A nanobody against a DUF488 family protein

A loop tyrosine, flanked by two acidic residues, lay at the centre of the site that a nanobody was designed to recognize on a DUF488 family protein from Alcaligenaceae. All complexes described here were modelled, and all binding outcomes were predicted from them rather than measured. Residues are numbered sequentially along each chain, with no antibody scheme.

Target sequence: MNVGIRRVYDPPRSAEGFRVFVDRLWPRGMRKDQLEYDLWEKEIAPTPGLRKWFGHMPARWDEFGKKYRQELEKPETQERLREIIKAAGRRNITLLYGARDAEHNHSLILADAIKRLY

Starting nanobody: QVQLVESGGGLVQAGGSLRLSCAASGAISSLDLMTWFRQAPGKEREFVAAVRWLSSRTTYLPSVKGRFTISRDNAKNTVYLQMSSLKPEDTAVYYCGGHDDGSSSLRLEADYWGQGTQVTVSS

That tyrosine, target Y37, met the binder's D32 in CDR1 and R52 and R57 in CDR2, while CDR3 reached across target L39 and W40 to helical E83 and A87. Each variant was made from the best design so far, called the parent sequence.

The D101V variant's engagement with the target was predicted to fade sharply. In CDR3, the aspartate had formed a salt bridge with target K32 and rested against W40; with valine, the binder could not be placed reliably. Valine probably gave up the charge pairing while being too short to offer much in exchange.

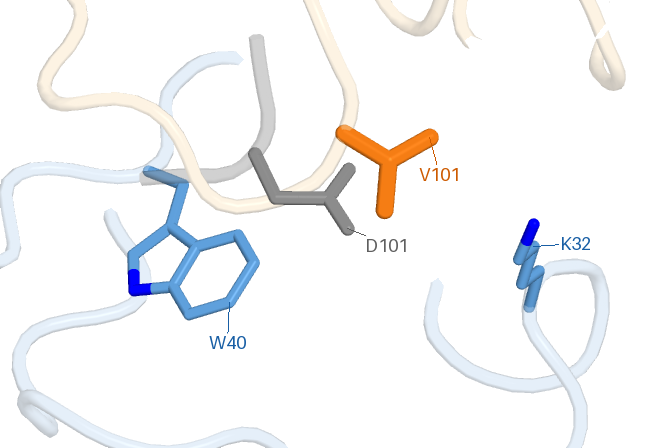
D101V beside target K32 and W40, with the old side chain gray, the new one orange and target residues blue. The close-ups each come from a single predicted structure, whose polar contacts are dashed; some don't hold up in repeat predictions, and the text doesn't count them.

The predicted effect of T59N on binding was positive. The CDR2 threonine had leaned on target F18, whereas asparagine hydrogen-bonded to target D38 and R91. An amide both donates and accepts hydrogen bonds, which plausibly suited neighbours of opposite charge. The swap entered the parent sequence.

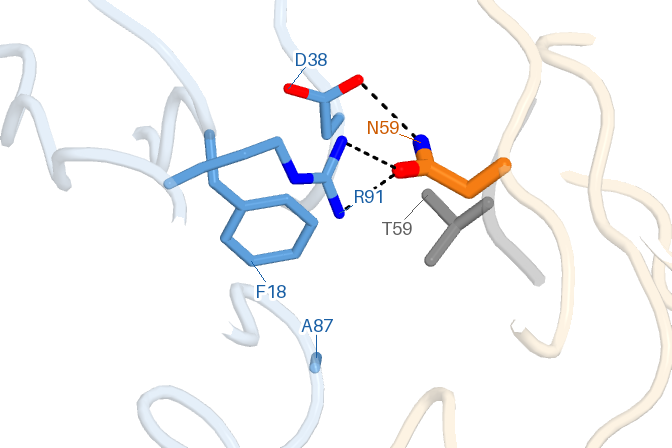
T59N with target F18, D38, A87 and R91.

Against this new parent, N59D lost heavily on predicted affinity. The hydrogen bonds to target D38 and R91 gave way to an uncertain complex. Aspartate matches asparagine in shape but lacks its donor group, and its charge may have repelled D38.

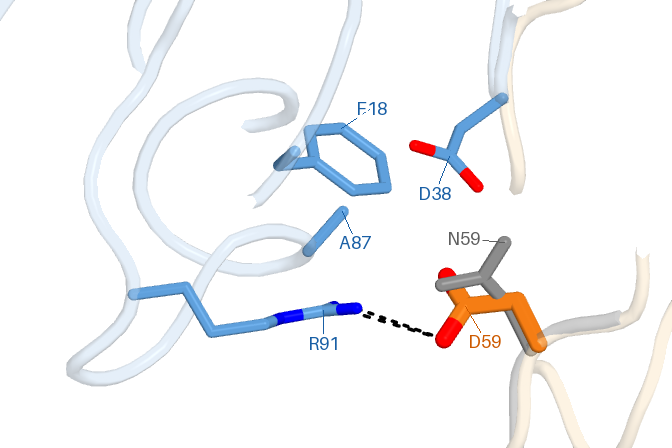
N59D among target F18, D38, A87 and R91.

With S105D, modelled engagement fell steeply. The CDR3 serine had only grazed target E41, yet the variant found no dependable binding position. Repulsion between the new carboxylate and that glutamate is a possible cause.

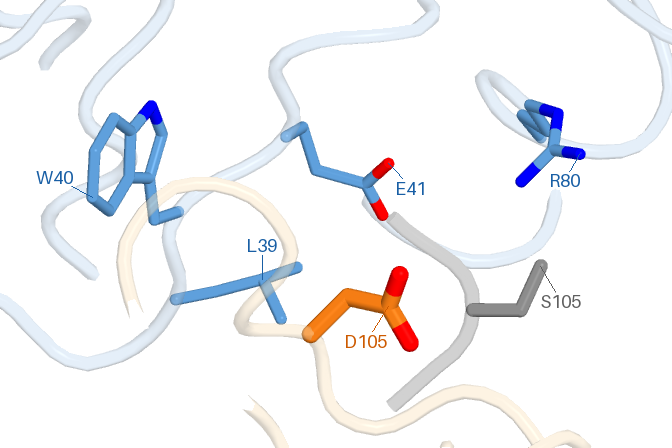
S105D laid onto the parent's pose, near target W40, E41 and R80.

The computed effect of R57Y+G102V on binding was strongly negative. Binder R57 had formed a salt bridge with target D38, hydrogen-bonded to the G17 backbone and lain against E36, Y37 and the like-charged R19. G102 in CDR3 had brushed target W40 and K42. No convincing complex remained, and either the missing arginine or the added bulk at 102 could have been responsible.

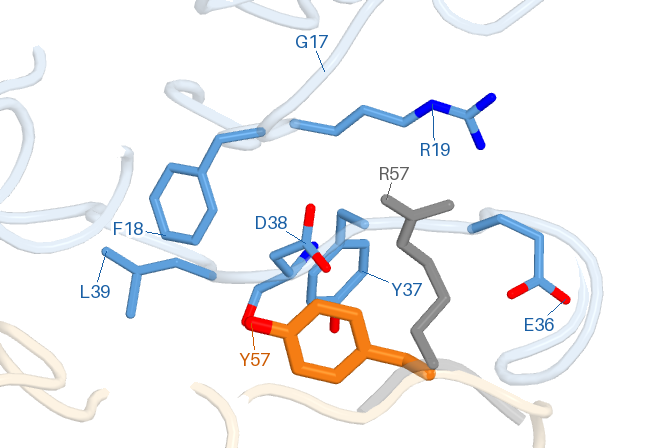
R57Y laid onto the parent's pose, with target G17, R19, E36, Y37 and D38.

Against the parent sequence, S105L+L108T roughly tied on predicted affinity. In CDR3, the new L105 settled against target R80, while T108 gave up leucine's contact with target E83. One packing contact seems to have been traded for another, and neither swap was kept.

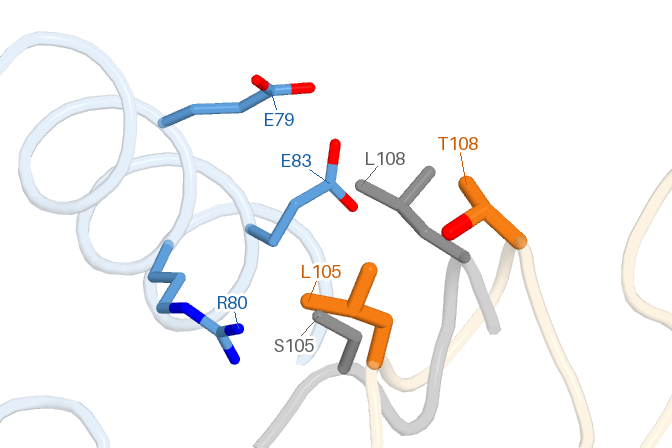
S105L+L108T beside target E79, R80 and E83.

The D32T+N59R variant's engagement was expected to weaken greatly. Binder D32 had hydrogen-bonded to target Y37, and N59 to target D38 and R91; afterwards the binder's placement was unresolved. Arginine beside R91 may have brought repulsion, although the two swaps could not be separated.

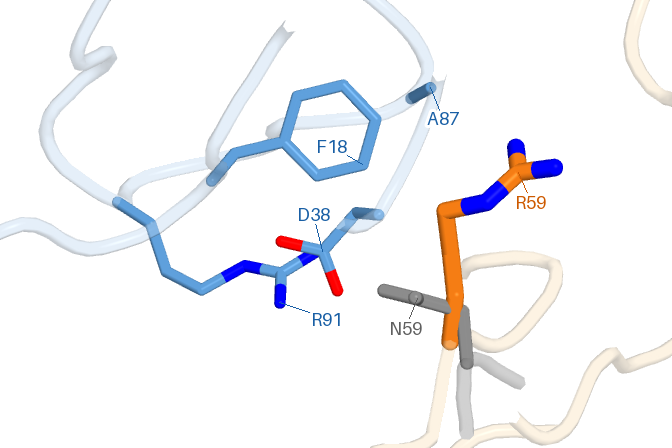
N59R with target F18, D38, A87 and R91.

The effect of R52K+L108V on modelled binding was severely negative, leaving no trustworthy arrangement. Binder R52 had hydrogen-bonded to the target's Y37 side chain and the backbone of L35 and Y37, and L108 had touched target E83. Lysine keeps the charge but alters the hydrogen-bond geometry, and valine has less reach than leucine, so either might have mattered.

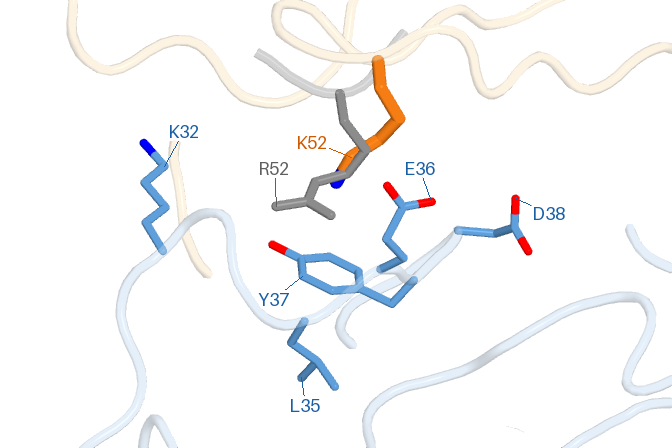
R52K near target K32, L35, E36, Y37 and D38.

Compared with the parent, R57D lost by a wide margin on predicted affinity, and its position on the target was indeterminate. This lone swap replaced the salt-bridge partner of target D38 with a short acid. It probably could not reach the target's G17 backbone and was repelled by E36 and D38.

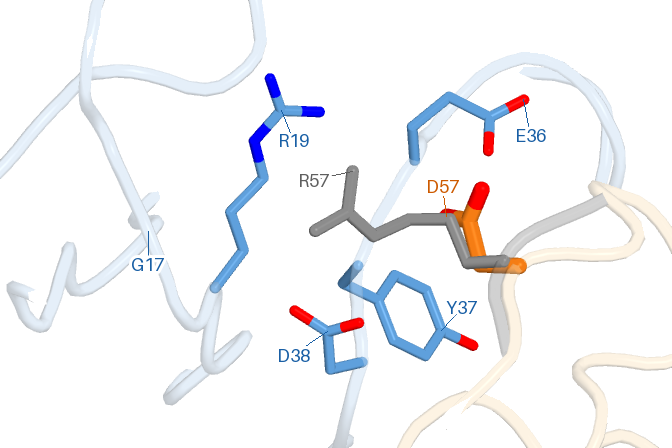
R57D laid onto the parent's pose, near target G17, R19, E36 and D38.

For R52G+R57N, predicted engagement dropped drastically. Both CDR2 arginines had gripped the target's Y37 loop, and without them no clear binding mode emerged. No acid was introduced here, which suggests that lost contacts, or a loop loosened by glycine, did the damage.

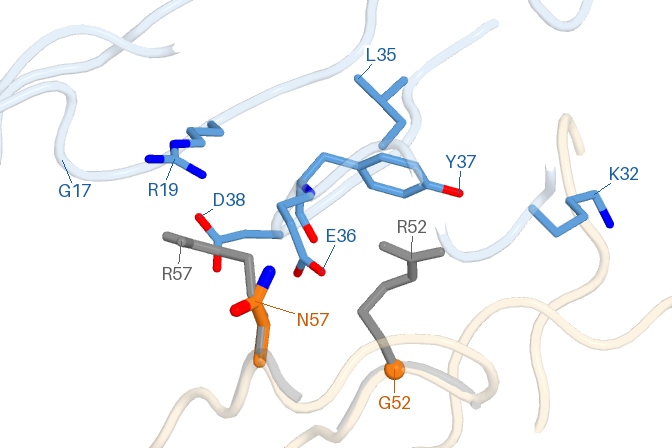
R52G+R57N laid onto the parent's pose, with target G17, L35, Y37 and D38.

The predicted effect of S55N on binding was about neutral. The CDR2 serine had hydrogen-bonded to target E36, and asparagine bonded to the target's L35 backbone instead. The exchange appeared even, and the parent sequence stayed as it was.

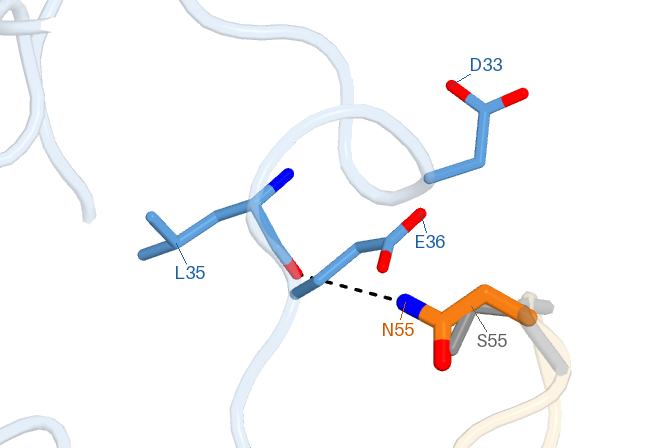
S55N beside target D33, L35 and E36.

Against the parent, T58A+N59R fell far behind on computed affinity and could not be positioned with confidence. T58 in CDR2 had scarcely met target D38, whereas N59 had bonded to both D38 and R91. Arginine at 59 had now featured in two poor variants, making it the likelier cause, though it had not been tested alone.

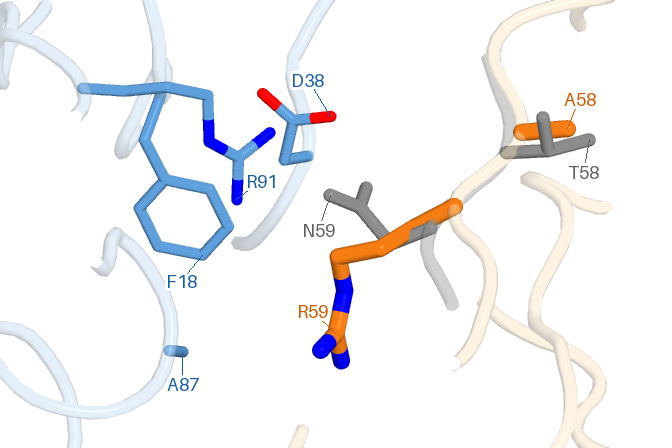
T58A+N59R with target F18, D38, A87 and R91.

The N59T+S103G variant's engagement was predicted to fade. The restored threonine lost the hydrogen bonds to target D38 and R91 and only skimmed F18, D38 and A87. Position 103 in CDR3 made glancing contact with target W40 either way, and binder S55 lost its bond to target E36. The result was consistent with the earlier preference for asparagine at 59.

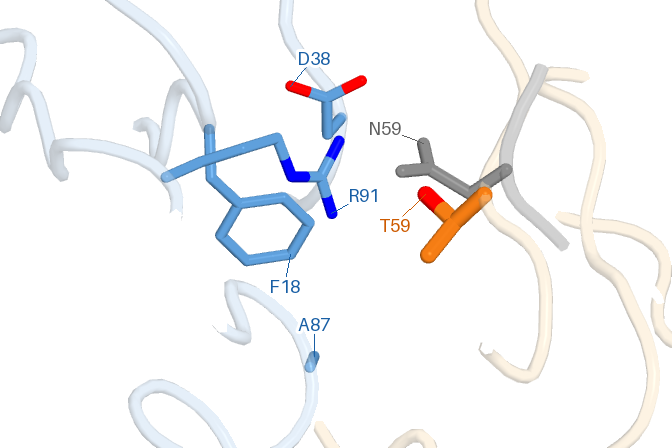
N59T among target F18, D38, A87 and R91.

The modelled effect of D101W+R107F on binding was positive. Tryptophan gave up the salt bridge to target K32 but lay against W26, K32 and W40, offering a broad surface that valine had lacked. Further along CDR3, R107 had hardly reached target E83 and A87, whereas phenylalanine nestled against the nonpolar F18, L39 and A87. Binder G102 also gained a backbone hydrogen bond to target K42. Either ring may have driven the gain, and both were carried forward.

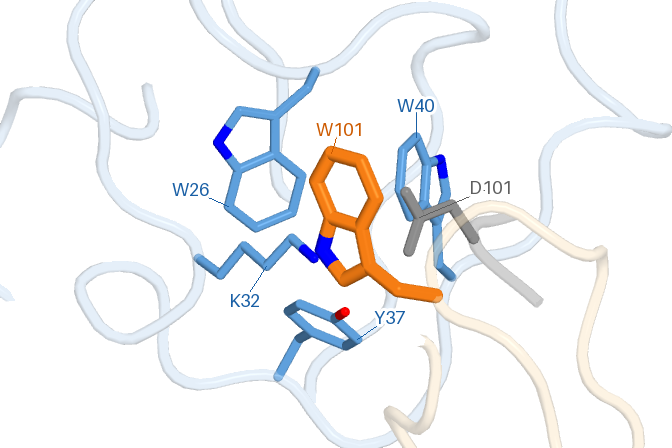
D101W with target W26, K32, Y37 and W40.

Against the updated parent, L54V+G102F lost on predicted affinity. In CDR2, valine retained leucine's contacts with target K32 and D33. F102 rested on target W40 but lacked glycine's backbone bond to K42. Binder S104 also lost a hydrogen bond to target E41, while R52 gained one to the target's L35 backbone. These changes pointed, without proof, to a disturbed CDR3.

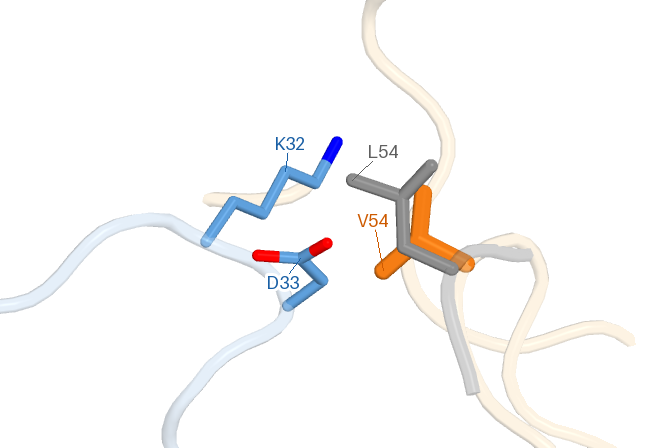
L54V beside target K32 and D33.

The R52Q+S55T variant's engagement was predicted to intensify. Glutamine stayed against target Y37 without arginine's hydrogen bonds, and threonine exchanged serine's bond to target E36 for packing against D33 and E36. Meanwhile binder R57 gained a salt bridge with E36, which may have outweighed the lost bonds. Both swaps joined the parent sequence. Arginine at 52 was thus dispensable in this setting, and the contacts did not explain why the earlier variant carrying lysine had fared so differently.

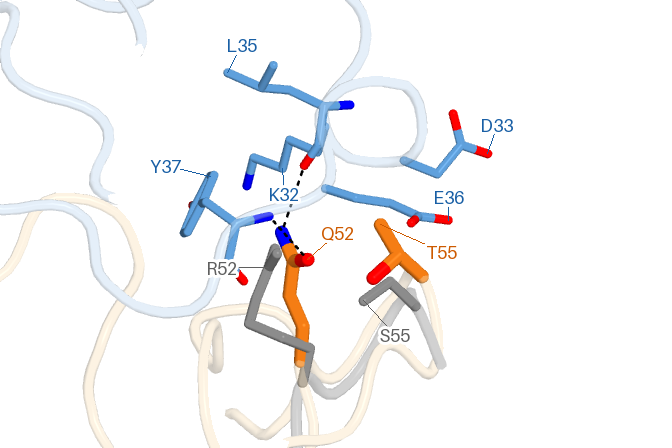
R52Q+S55T with target D33, L35, E36 and Y37.

The expected effect of R57L+L106P on binding was deeply negative, with no credible complex. Leucine could not reproduce R57's salt bridges to target E36 and D38 or its bond to the G17 backbone. L106 had lain against target R80 and E83, and proline there may also have distorted CDR3.

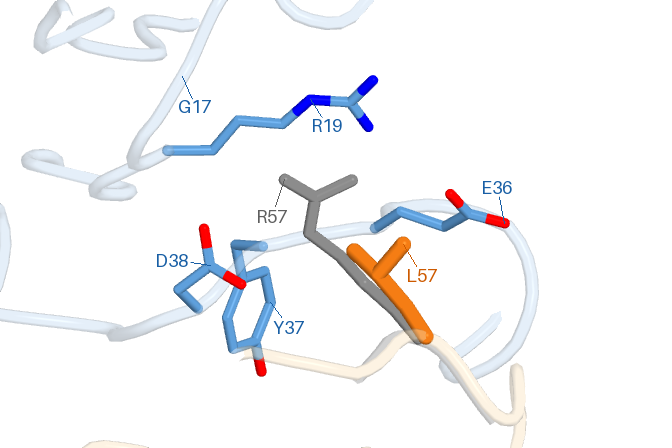
R57L laid onto the parent's pose, near target G17, E36, Y37 and D38.

Against the parent sequence, G102Q+L106Y lost badly on predicted affinity. Glutamine merely brushed target K42, to which glycine had made a backbone hydrogen bond, and tyrosine kept leucine's contact with target R80 but not E83. Binder W101 and S103 gained backbone bonds to K42, so the contacts did not fully account for so large a loss.

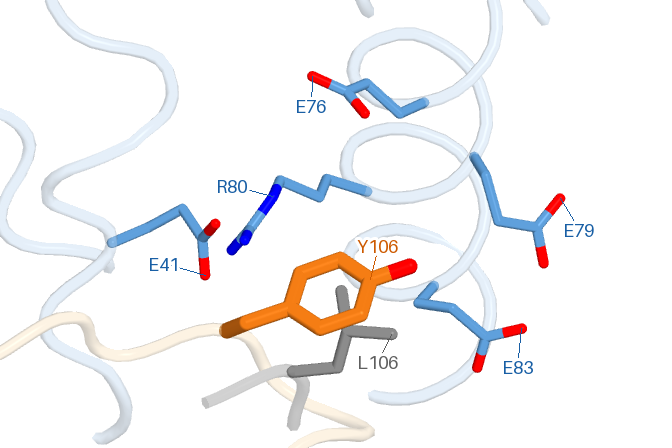
L106Y near target E79, R80 and E83.

The best design overall carried R52Q+S55T+T59N+D101W+R107F. It was predicted to bind far better than the starting nanobody, and its interface was modelled with confidence.

Final nanobody: QVQLVESGGGLVQAGGSLRLSCAASGAISSLDLMTWFRQAPGKEREFVAAVQWLTSRTNYLPSVKGRFTISRDNAKNTVYLQMSSLKPEDTAVYYCGGHDWGSSSLFLEADYWGQGTQVTVSS

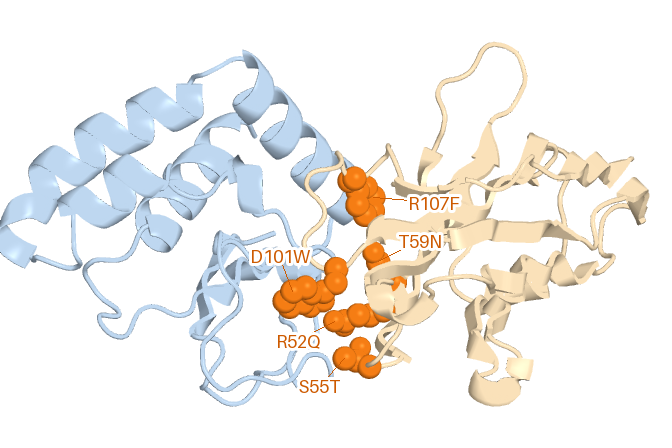
The whole final complex, with the target pale blue, the binder pale orange and side chains that differ from the start as orange spheres.

The predictions favored a binder that met the target's acidic loop with polar side chains and the nearby nonpolar surfaces with aromatic rings. In CDR2 this meant arginine at 57, pairing with target E36 and D38, and asparagine at 59, hydrogen-bonding to target R91. Binder D32 and Q52 attended target Y37, with L54 and T55 packed around target D33. In CDR3 the preferred pair was tryptophan at 101, against target W26, K32 and W40, and phenylalanine at 107, against target F18, L39 and A87. They were accompanied by glycine at 102 for the backbone bond to target K42, and leucine at 106 against target R80 and E83.

The predictions most directly disfavored aspartate at binder positions 57, 59 and 105, each near a target carboxylate, and valine at 101. Every other variant that replaced R57, enlarged G102 or put arginine at 59 also fared worse, although those swaps always came with a second change.